# Designing a minibinder for a Chloroflexota N-acetyltransferase

The surface this binder covers is a patch of strands and loops, edged by helices, on an N-acetyltransferase from Chloroflexota. It mixes prolines and aromatic rings with charged side chains.

Target sequence: MANKPLTLRPYTPADQPACLAIFESNTPKYFHPTERLDFEQFLEKLPCPFFVVEMQEQIVGCGGYGTKPEGIIVLVWGMVHRNLHRQGIGTFLLQERIKIILQKTLATRVIVHTSQHSQDFFIRFGFRQTDFKPNYYAPGLHCVEMELALHSE

Starting binder, 94 residues: SKEVRESVEENYDFLNIIEKIEEIKKLEEFKELKELVKTQLENDENILTISEIADEIYIILRAVDSEEAKELREKKPNEIVGKMAEKFGWDKAR

This is the structural model for those sequences.
């Protein structure tokens, strides 16, 4: 439900400063500062498809996906600039990634590792919690593993 | 680049899988994927990410319906994909 047009496009290395700024805007509540190195290394290696969301020619979000054994997909590094939460950008990012996953892979299951703060967002899209690891990222910042079935019942 | 070089071993692992599957079925789509992976290694290019190569292998293996491919579908690709997802960190990434 974004009020302004959004586009999704592939990440390029020129986008790294914007993606790191988005990461920083979400610390310490959604990401802990110690995770920055992991994100930097992911962006430098680019082992998986990764995308940015543009609104009015500005990068406002990013996220990707990777393939696990048996063709199970994991969402990776999905985030929206902290000041732009609850404006439909996260919904757009998730739905566009699911469309690409359905087009490009045989996946029937999608997994995400998120915080307790984003859990309700994923529940609204049909994800179910499958695991919980207290204080996994930092004291008070928990890992919630969640799963979505993509195939028809 | 240094980051691209870190995936060289993984591309060779996938080439080995592709070659074994090609021996079983000799499919043209494996030949195309094999040449693409070889080309990006030789030219130091990033045409497909490591994860995308895994997706292509799973798609091709699903299309192959032989007893030999069944065993290959269930064991070797999963081992390599699991190792790569762990090595590059996307198996547990945020």

All structures and binding effects here come from computation, with nothing measured at the bench. Each design is made from, and compared with, the incumbent, the best so far. Changed residues always belong to the binder, and the partners they touch belong to the target.

## Design 1: E3G + E6L + I50V + R94D

Problem: Glu3 rests against target Glu44 and Lys45, Glu6 grazes Lys45, and Ile50 grazes Pro47. Arg94, the binder's last residue, forms a salt bridge with Glu35 and lies against Phe31, Trp77 and Tyr137. What happens when all four change?

Solution: Predicted affinity decreases sharply, and no reliable pose emerges. Aspartate would face Glu35 with a like charge, a plausible cause, though the other changes may contribute.

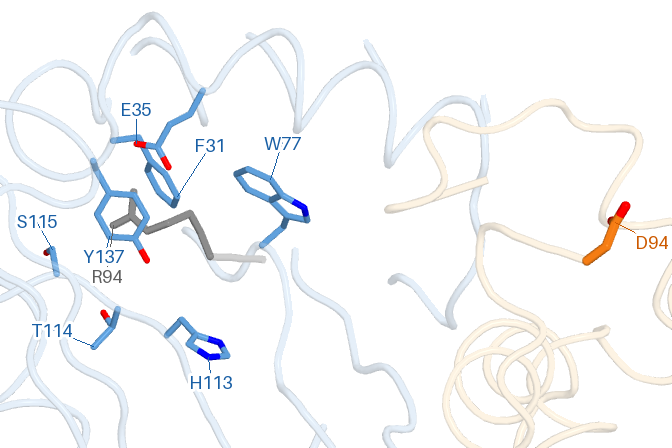
R94D overlaid on the earlier pose near target Phe31, Glu35 and Trp77, with the old side chain gray, the new one orange and target residues blue. These views use one predicted model apiece and draw its polar contacts as dashes; the description keeps to bonds found in a majority of the models.

## Design 2: E29S + N46S + I50P + I59K

Problem: Glu29 and Asn46 have no steady partners. In helix 4, Ile50 skims target Pro47 and Ile59 leans on Leu106. How does this set fare?

Solution: Predicted affinity increases greatly, making this the incumbent. Pro50 packs against Pro47, while Lys59 keeps Leu106 and adds a hydrogen bond to the Lys104 backbone. Proline suits the start of a helix, and lysine offers a greasy stem with a polar tip. Either could explain the gain.

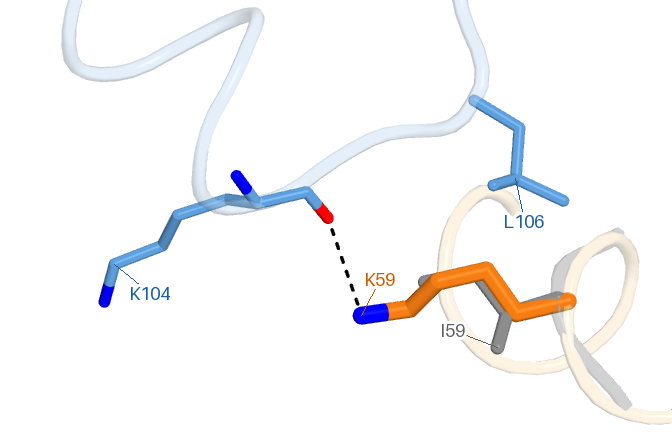
I59K beside target Lys104 and Leu106.

## Design 3: E52H + K59R + R94K

Problem: Glu52 touches target Pro49, Lys59 bonds to the Lys104 backbone, and Arg94 pairs with Glu35 and hydrogen-bonds to Tyr137. Are the two basic residues interchangeable?

Solution: The set is predicted to weaken binding. His52 hardly reaches Pro49, and Arg59 loses the Lys104 bond. Lys94 keeps the salt bridge but loses the Tyr137 hydrogen bond. Side-chain shape seems to matter as well as charge.

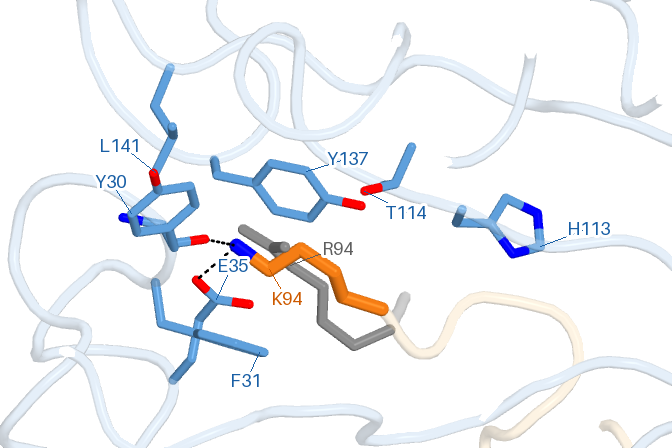
R94K among target Phe31, Glu35 and Tyr137.

## Design 4: T49S + G82D + W90L

Problem: Thr49 sits on target Pro47 and Cys48, and Gly82 brushes Pro69. Trp90 spans Pro47, Cys48, Gly66, Val74 and Val76 and bonds to the Thr67 backbone. Which way does binding move?

Solution: Predicted affinity decreases. Ser49 keeps its partners and Asp82 meets Pro69, but Leu90 touches only Gly66. The lost ring is an obvious suspect, yet three simultaneous changes cannot establish the cause.

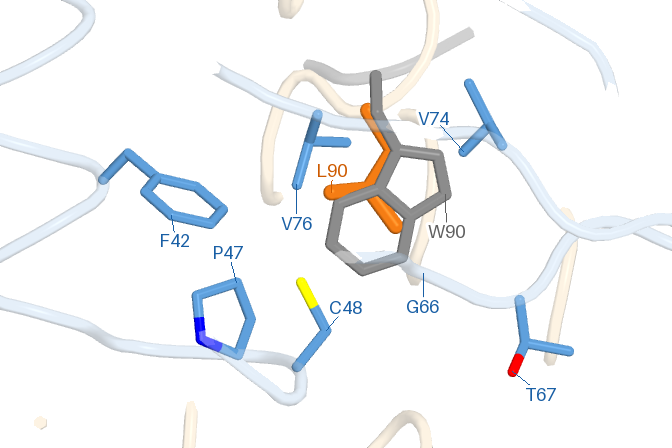
W90L near target Pro47, Gly66 and Val76.

## Design 5: E3D + I47V + A69V

Problem: Glu3 forms a salt bridge with target Lys45, while Ile47 and Ala69 make no lasting contact. Do such modest changes register?

Solution: They are predicted to strengthen binding, and this becomes the incumbent. Asp3 keeps the bridge and also packs against Lys45, while binder Ser51 gains hydrogen bonds to Thr67. The shorter acid may fit more snugly, or the valines, which stay clear of the target, may act through the fold.

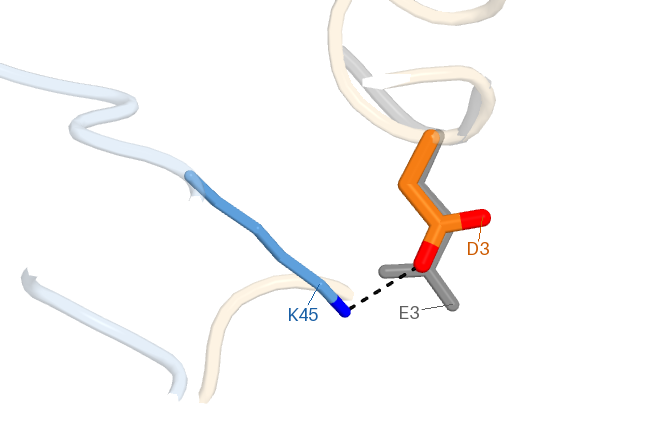
E3D beside target Lys45.

## Design 6: V4R + Y58F + G82D + A85E

Problem: Val4 touches target Lys45. Tyr58 lies against Thr67, Glu70 and Gly71 and bonds to the Glu70 backbone. Gly82 and Ala85 graze Pro69 and Thr67, respectively. What follows from adding three charges and removing a hydroxyl?

Solution: A large decrease in predicted affinity follows, with no trustworthy pose. Arg4 might repel Lys45, Phe58 lacks a side-chain donor, and the acids may crowd a close approach.

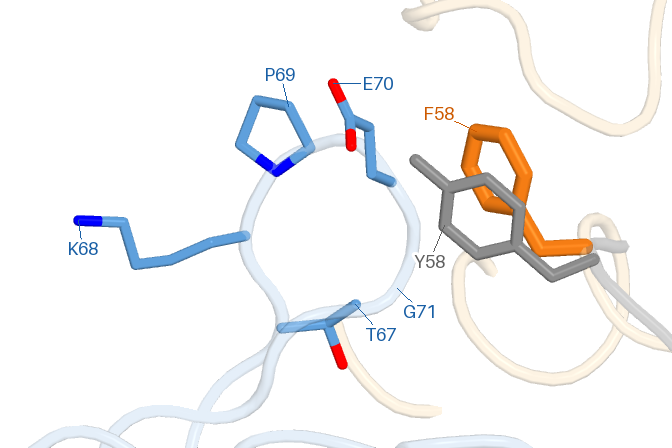
Y58F overlaid on the earlier pose near target Thr67, Glu70 and Gly71.

## Design 7: Y58A + R94L

Problem: Tyr58 covers target Glu70 and Gly71, and Arg94 pairs with Glu35. Can nonpolar residues serve at both sites?

Solution: The pair is predicted to weaken binding severely, leaving the binder's placement uncertain. Alanine lacks the ring and leucine lacks the charge, so two anchors probably go at once.

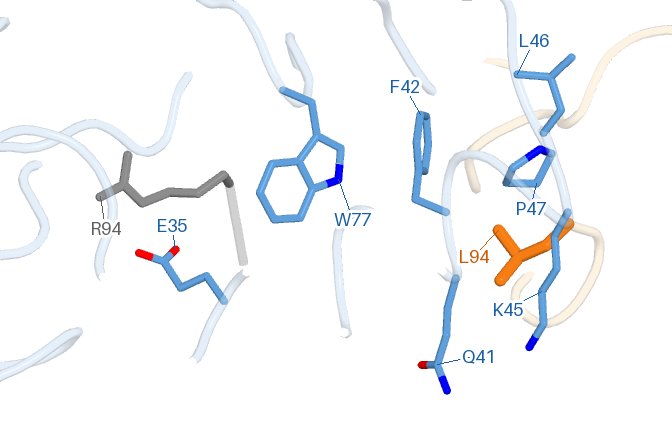
R94L overlaid on the earlier pose, with target Glu35, Phe42 and Trp77.

## Design 8: E52V + D55S + R94Y

Problem: Glu52 contacts target Pro49, Asp55 hydrogen-bonds to Thr67, and Arg94 sits among aromatic rings beside Glu35. How do three neutral replacements compare?

Solution: Predicted affinity decreases steeply, without a dependable pose. Tyrosine might suit the rings but cannot form the salt bridge, and serine may be too short to reach Thr67.

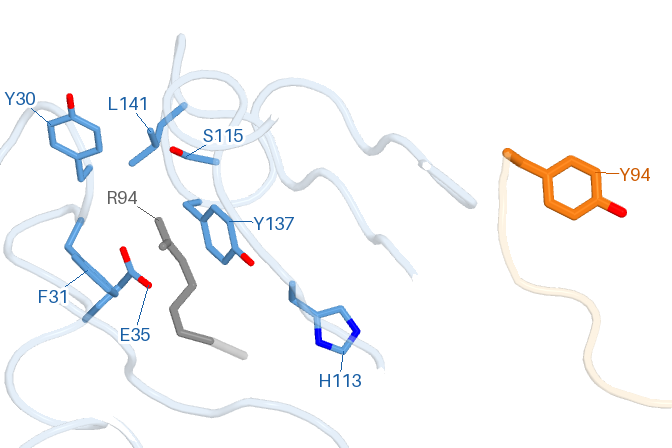
R94Y overlaid on the earlier pose near target Phe31, Glu35 and Tyr137.

## Design 9: S51L + N78H + R94M

Problem: Ser51 hydrogen-bonds to target Pro47 and Thr67, Asn78 to the Glu70 backbone, and Arg94 to Tyr137. What do leucine, histidine and methionine offer?

Solution: Here the changes are predicted to weaken binding greatly, and no convincing complex forms. Leucine probably crowds the serine's site, while methionine offers length without charge.

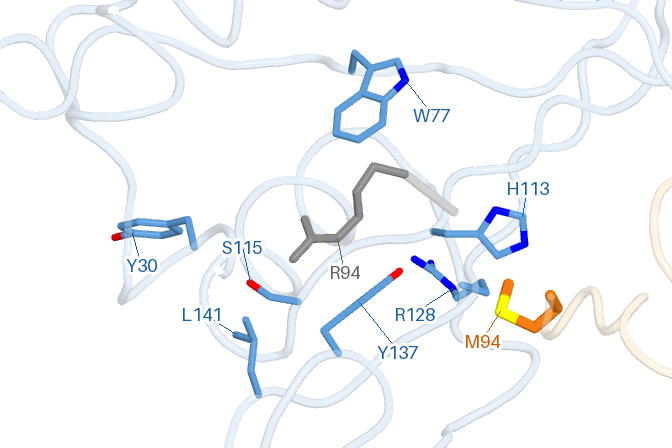
R94M overlaid on the earlier pose near target Tyr30, Trp77 and Tyr137.

## Design 10: Y58A + V81L + D91E + R94G

Problem: Tyr58 meets target Glu70, Val81 rests on Thr67, Lys68 and Pro69, Asp91 grazes Lys68 and His113, and Arg94 reaches Glu35. What if two side chains shrink and two grow?

Solution: Predicted affinity decreases by a wide margin, and the pose is unresolved. Slightly longer residues at 81 and 91 apparently cannot replace the tyrosine and arginine.

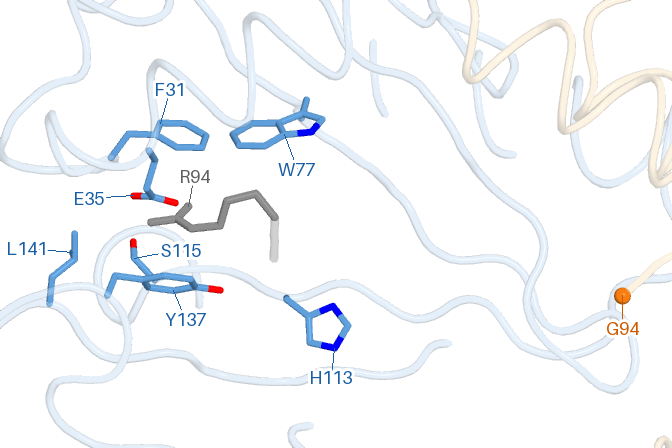
R94G overlaid on the earlier pose near target Phe31, Glu35 and Trp77.

## Design 11: P77G + W90L

Problem: Binder Pro77, in helix 5, has no steady partner. Trp90 still stretches from target Pro47 across Gly66 to Val76. What does leucine do in this company?

Solution: Predicted affinity increases, giving a new incumbent. Leu90 again touches only Gly66, and Gly77 has no steady partner either. Binder Asn78 gains a hydrogen bond to Glu70, and Tyr58 shifts from Thr67 to Leu106. Glycine may let helix 5 settle, though the contacts do not fully explain the gain. Since W90L appears in both this design and Design 4, its context seems to matter.

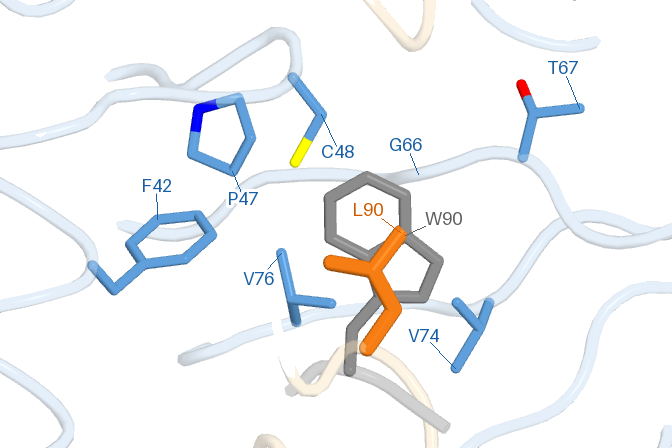
W90L with target Cys48, Gly66 and Val74.

## Design 12: D55F + R73N + K92E + R94Q

Problem: Asp55 bonds to target Thr67, and Lys92 skims Tyr136 and Tyr137. Arg73 and Arg94 form salt bridges with Glu70 and Glu35, respectively. What comes of altering all four charges?

Solution: The result is a large decrease in predicted affinity, with no settled pose. Neutral amides cannot sustain either salt bridge, and phenylalanine may crowd Thr67.

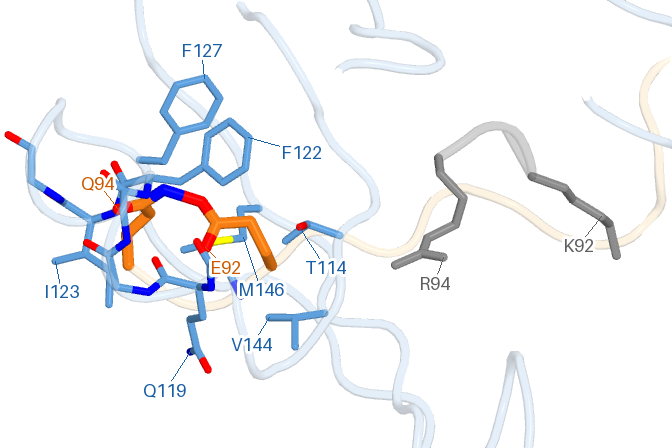
R94Q and K92E overlaid on the earlier pose, with target Thr114, Gln119 and Phe122.

## Design 13: T49W + A93W + R94Y

Problem: Thr49 touches target Pro47 and Cys48, Ala93 tucks against Val76 and Trp77, and Arg94 pairs with Glu35. How are three large rings received?

Solution: They are predicted to weaken binding markedly, and the binder cannot be placed with confidence. The tryptophans may overfill their sites, while the Glu35 pairing is again unavailable.

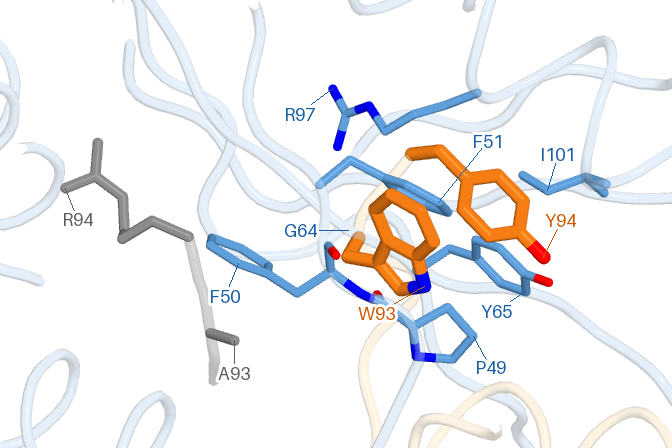
R94Y and A93W overlaid on the earlier pose, with target Pro49, Phe50 and Tyr65.

## Design 14: E56D + E74Q + N78D + D91Y

Problem: Glu56 grazes target Lys104, and Glu74 grazes Glu70. Asn78 hydrogen-bonds to Glu70, while Asp91 forms a salt bridge with Lys68. Does redistributing these charges matter?

Solution: Predicted affinity is about the same, so the incumbent stays. Asp56 and Gln74 lose touch with the target. Asp78 keeps a bond to the Glu70 backbone but brings a like charge close. Tyr91 gives up the bridge, yet packs on Lys68 and retains a backbone bond to His113. Small effects may cancel.

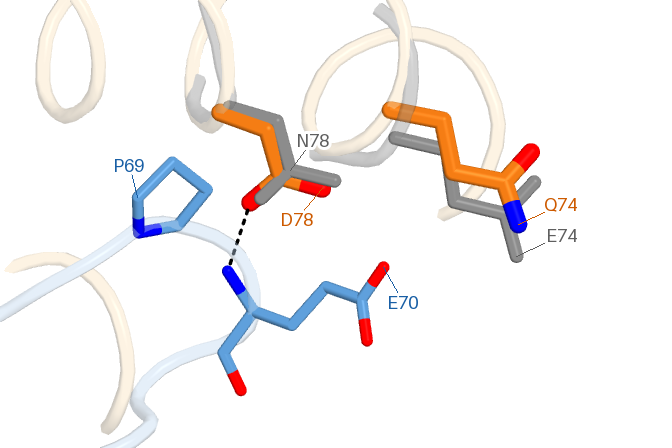
N78D and E74Q near target Pro69 and Glu70.

## Design 15: E74Y + D91Q

Problem: Glu74 lightly touches target Glu70, and Asp91 engages Lys68 and His113. What happens without these two acids?

Solution: Predicted affinity is essentially unchanged, and the incumbent stands. Tyr74 has no steady partner. Gln91 loses Lys68 but keeps its backbone bond to His113, which needs no particular side chain. The Lys68 bridge appears dispensable.

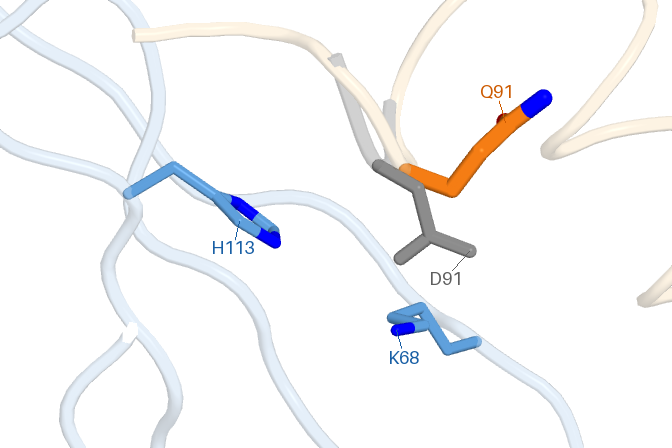
D91Q near target Lys68 and His113.

## The final design

Design 11 is the best overall, carrying the changes from Designs 2, 5 and 11. Its modelled interface is confident, and its predicted affinity is far above the starting binder's.

Final sequence: SKDVRESVEENYDFLNIIEKIEEIKKLESFKELKELVKTQLENDESVLTPSEIADEIYKILRAVDSEEVKELREKKGNEIVGKMAEKFGLDKAR

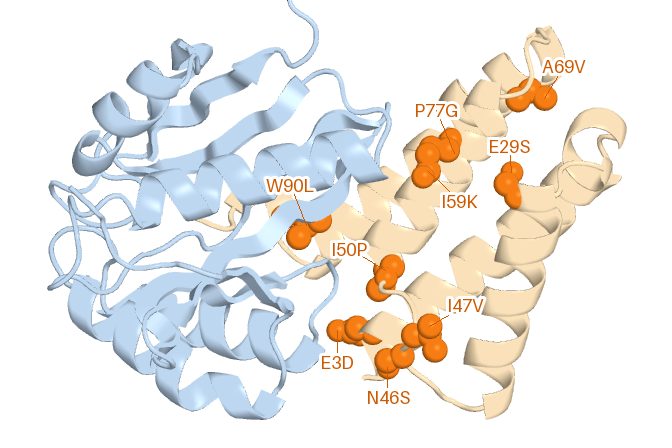
The final complex, with the target pale blue, the binder pale orange and side chains that differ from the start as orange spheres.

## What this target wants

The predictions favor arginine at binder position 94, pairing with target Glu35 among Phe31, Trp77 and Tyr137. Every design replacing it fares worse, and only the lysine version keeps a confident pose, although it is never changed alone.

Along helix 4, they favor Pro50 against target Pro47, a small polar Ser51 and an acidic Asp55 at Thr67, Tyr58 at Glu70, and Lys59 reaching the Lys104 backbone across Leu106. Elsewhere, binder Asp3 and Val4 meet Lys45, while Arg73 and Asn78 engage Glu70. Binder positions 74 and 91 appear tolerant, and leucine can serve at 90 alongside Gly77.

The predictions disfavor sets of changes that put bulk at binder positions 49, 51, 55 or 93, strip Tyr58 of its ring or hydroxyl, or remove the positive charge facing target Glu35.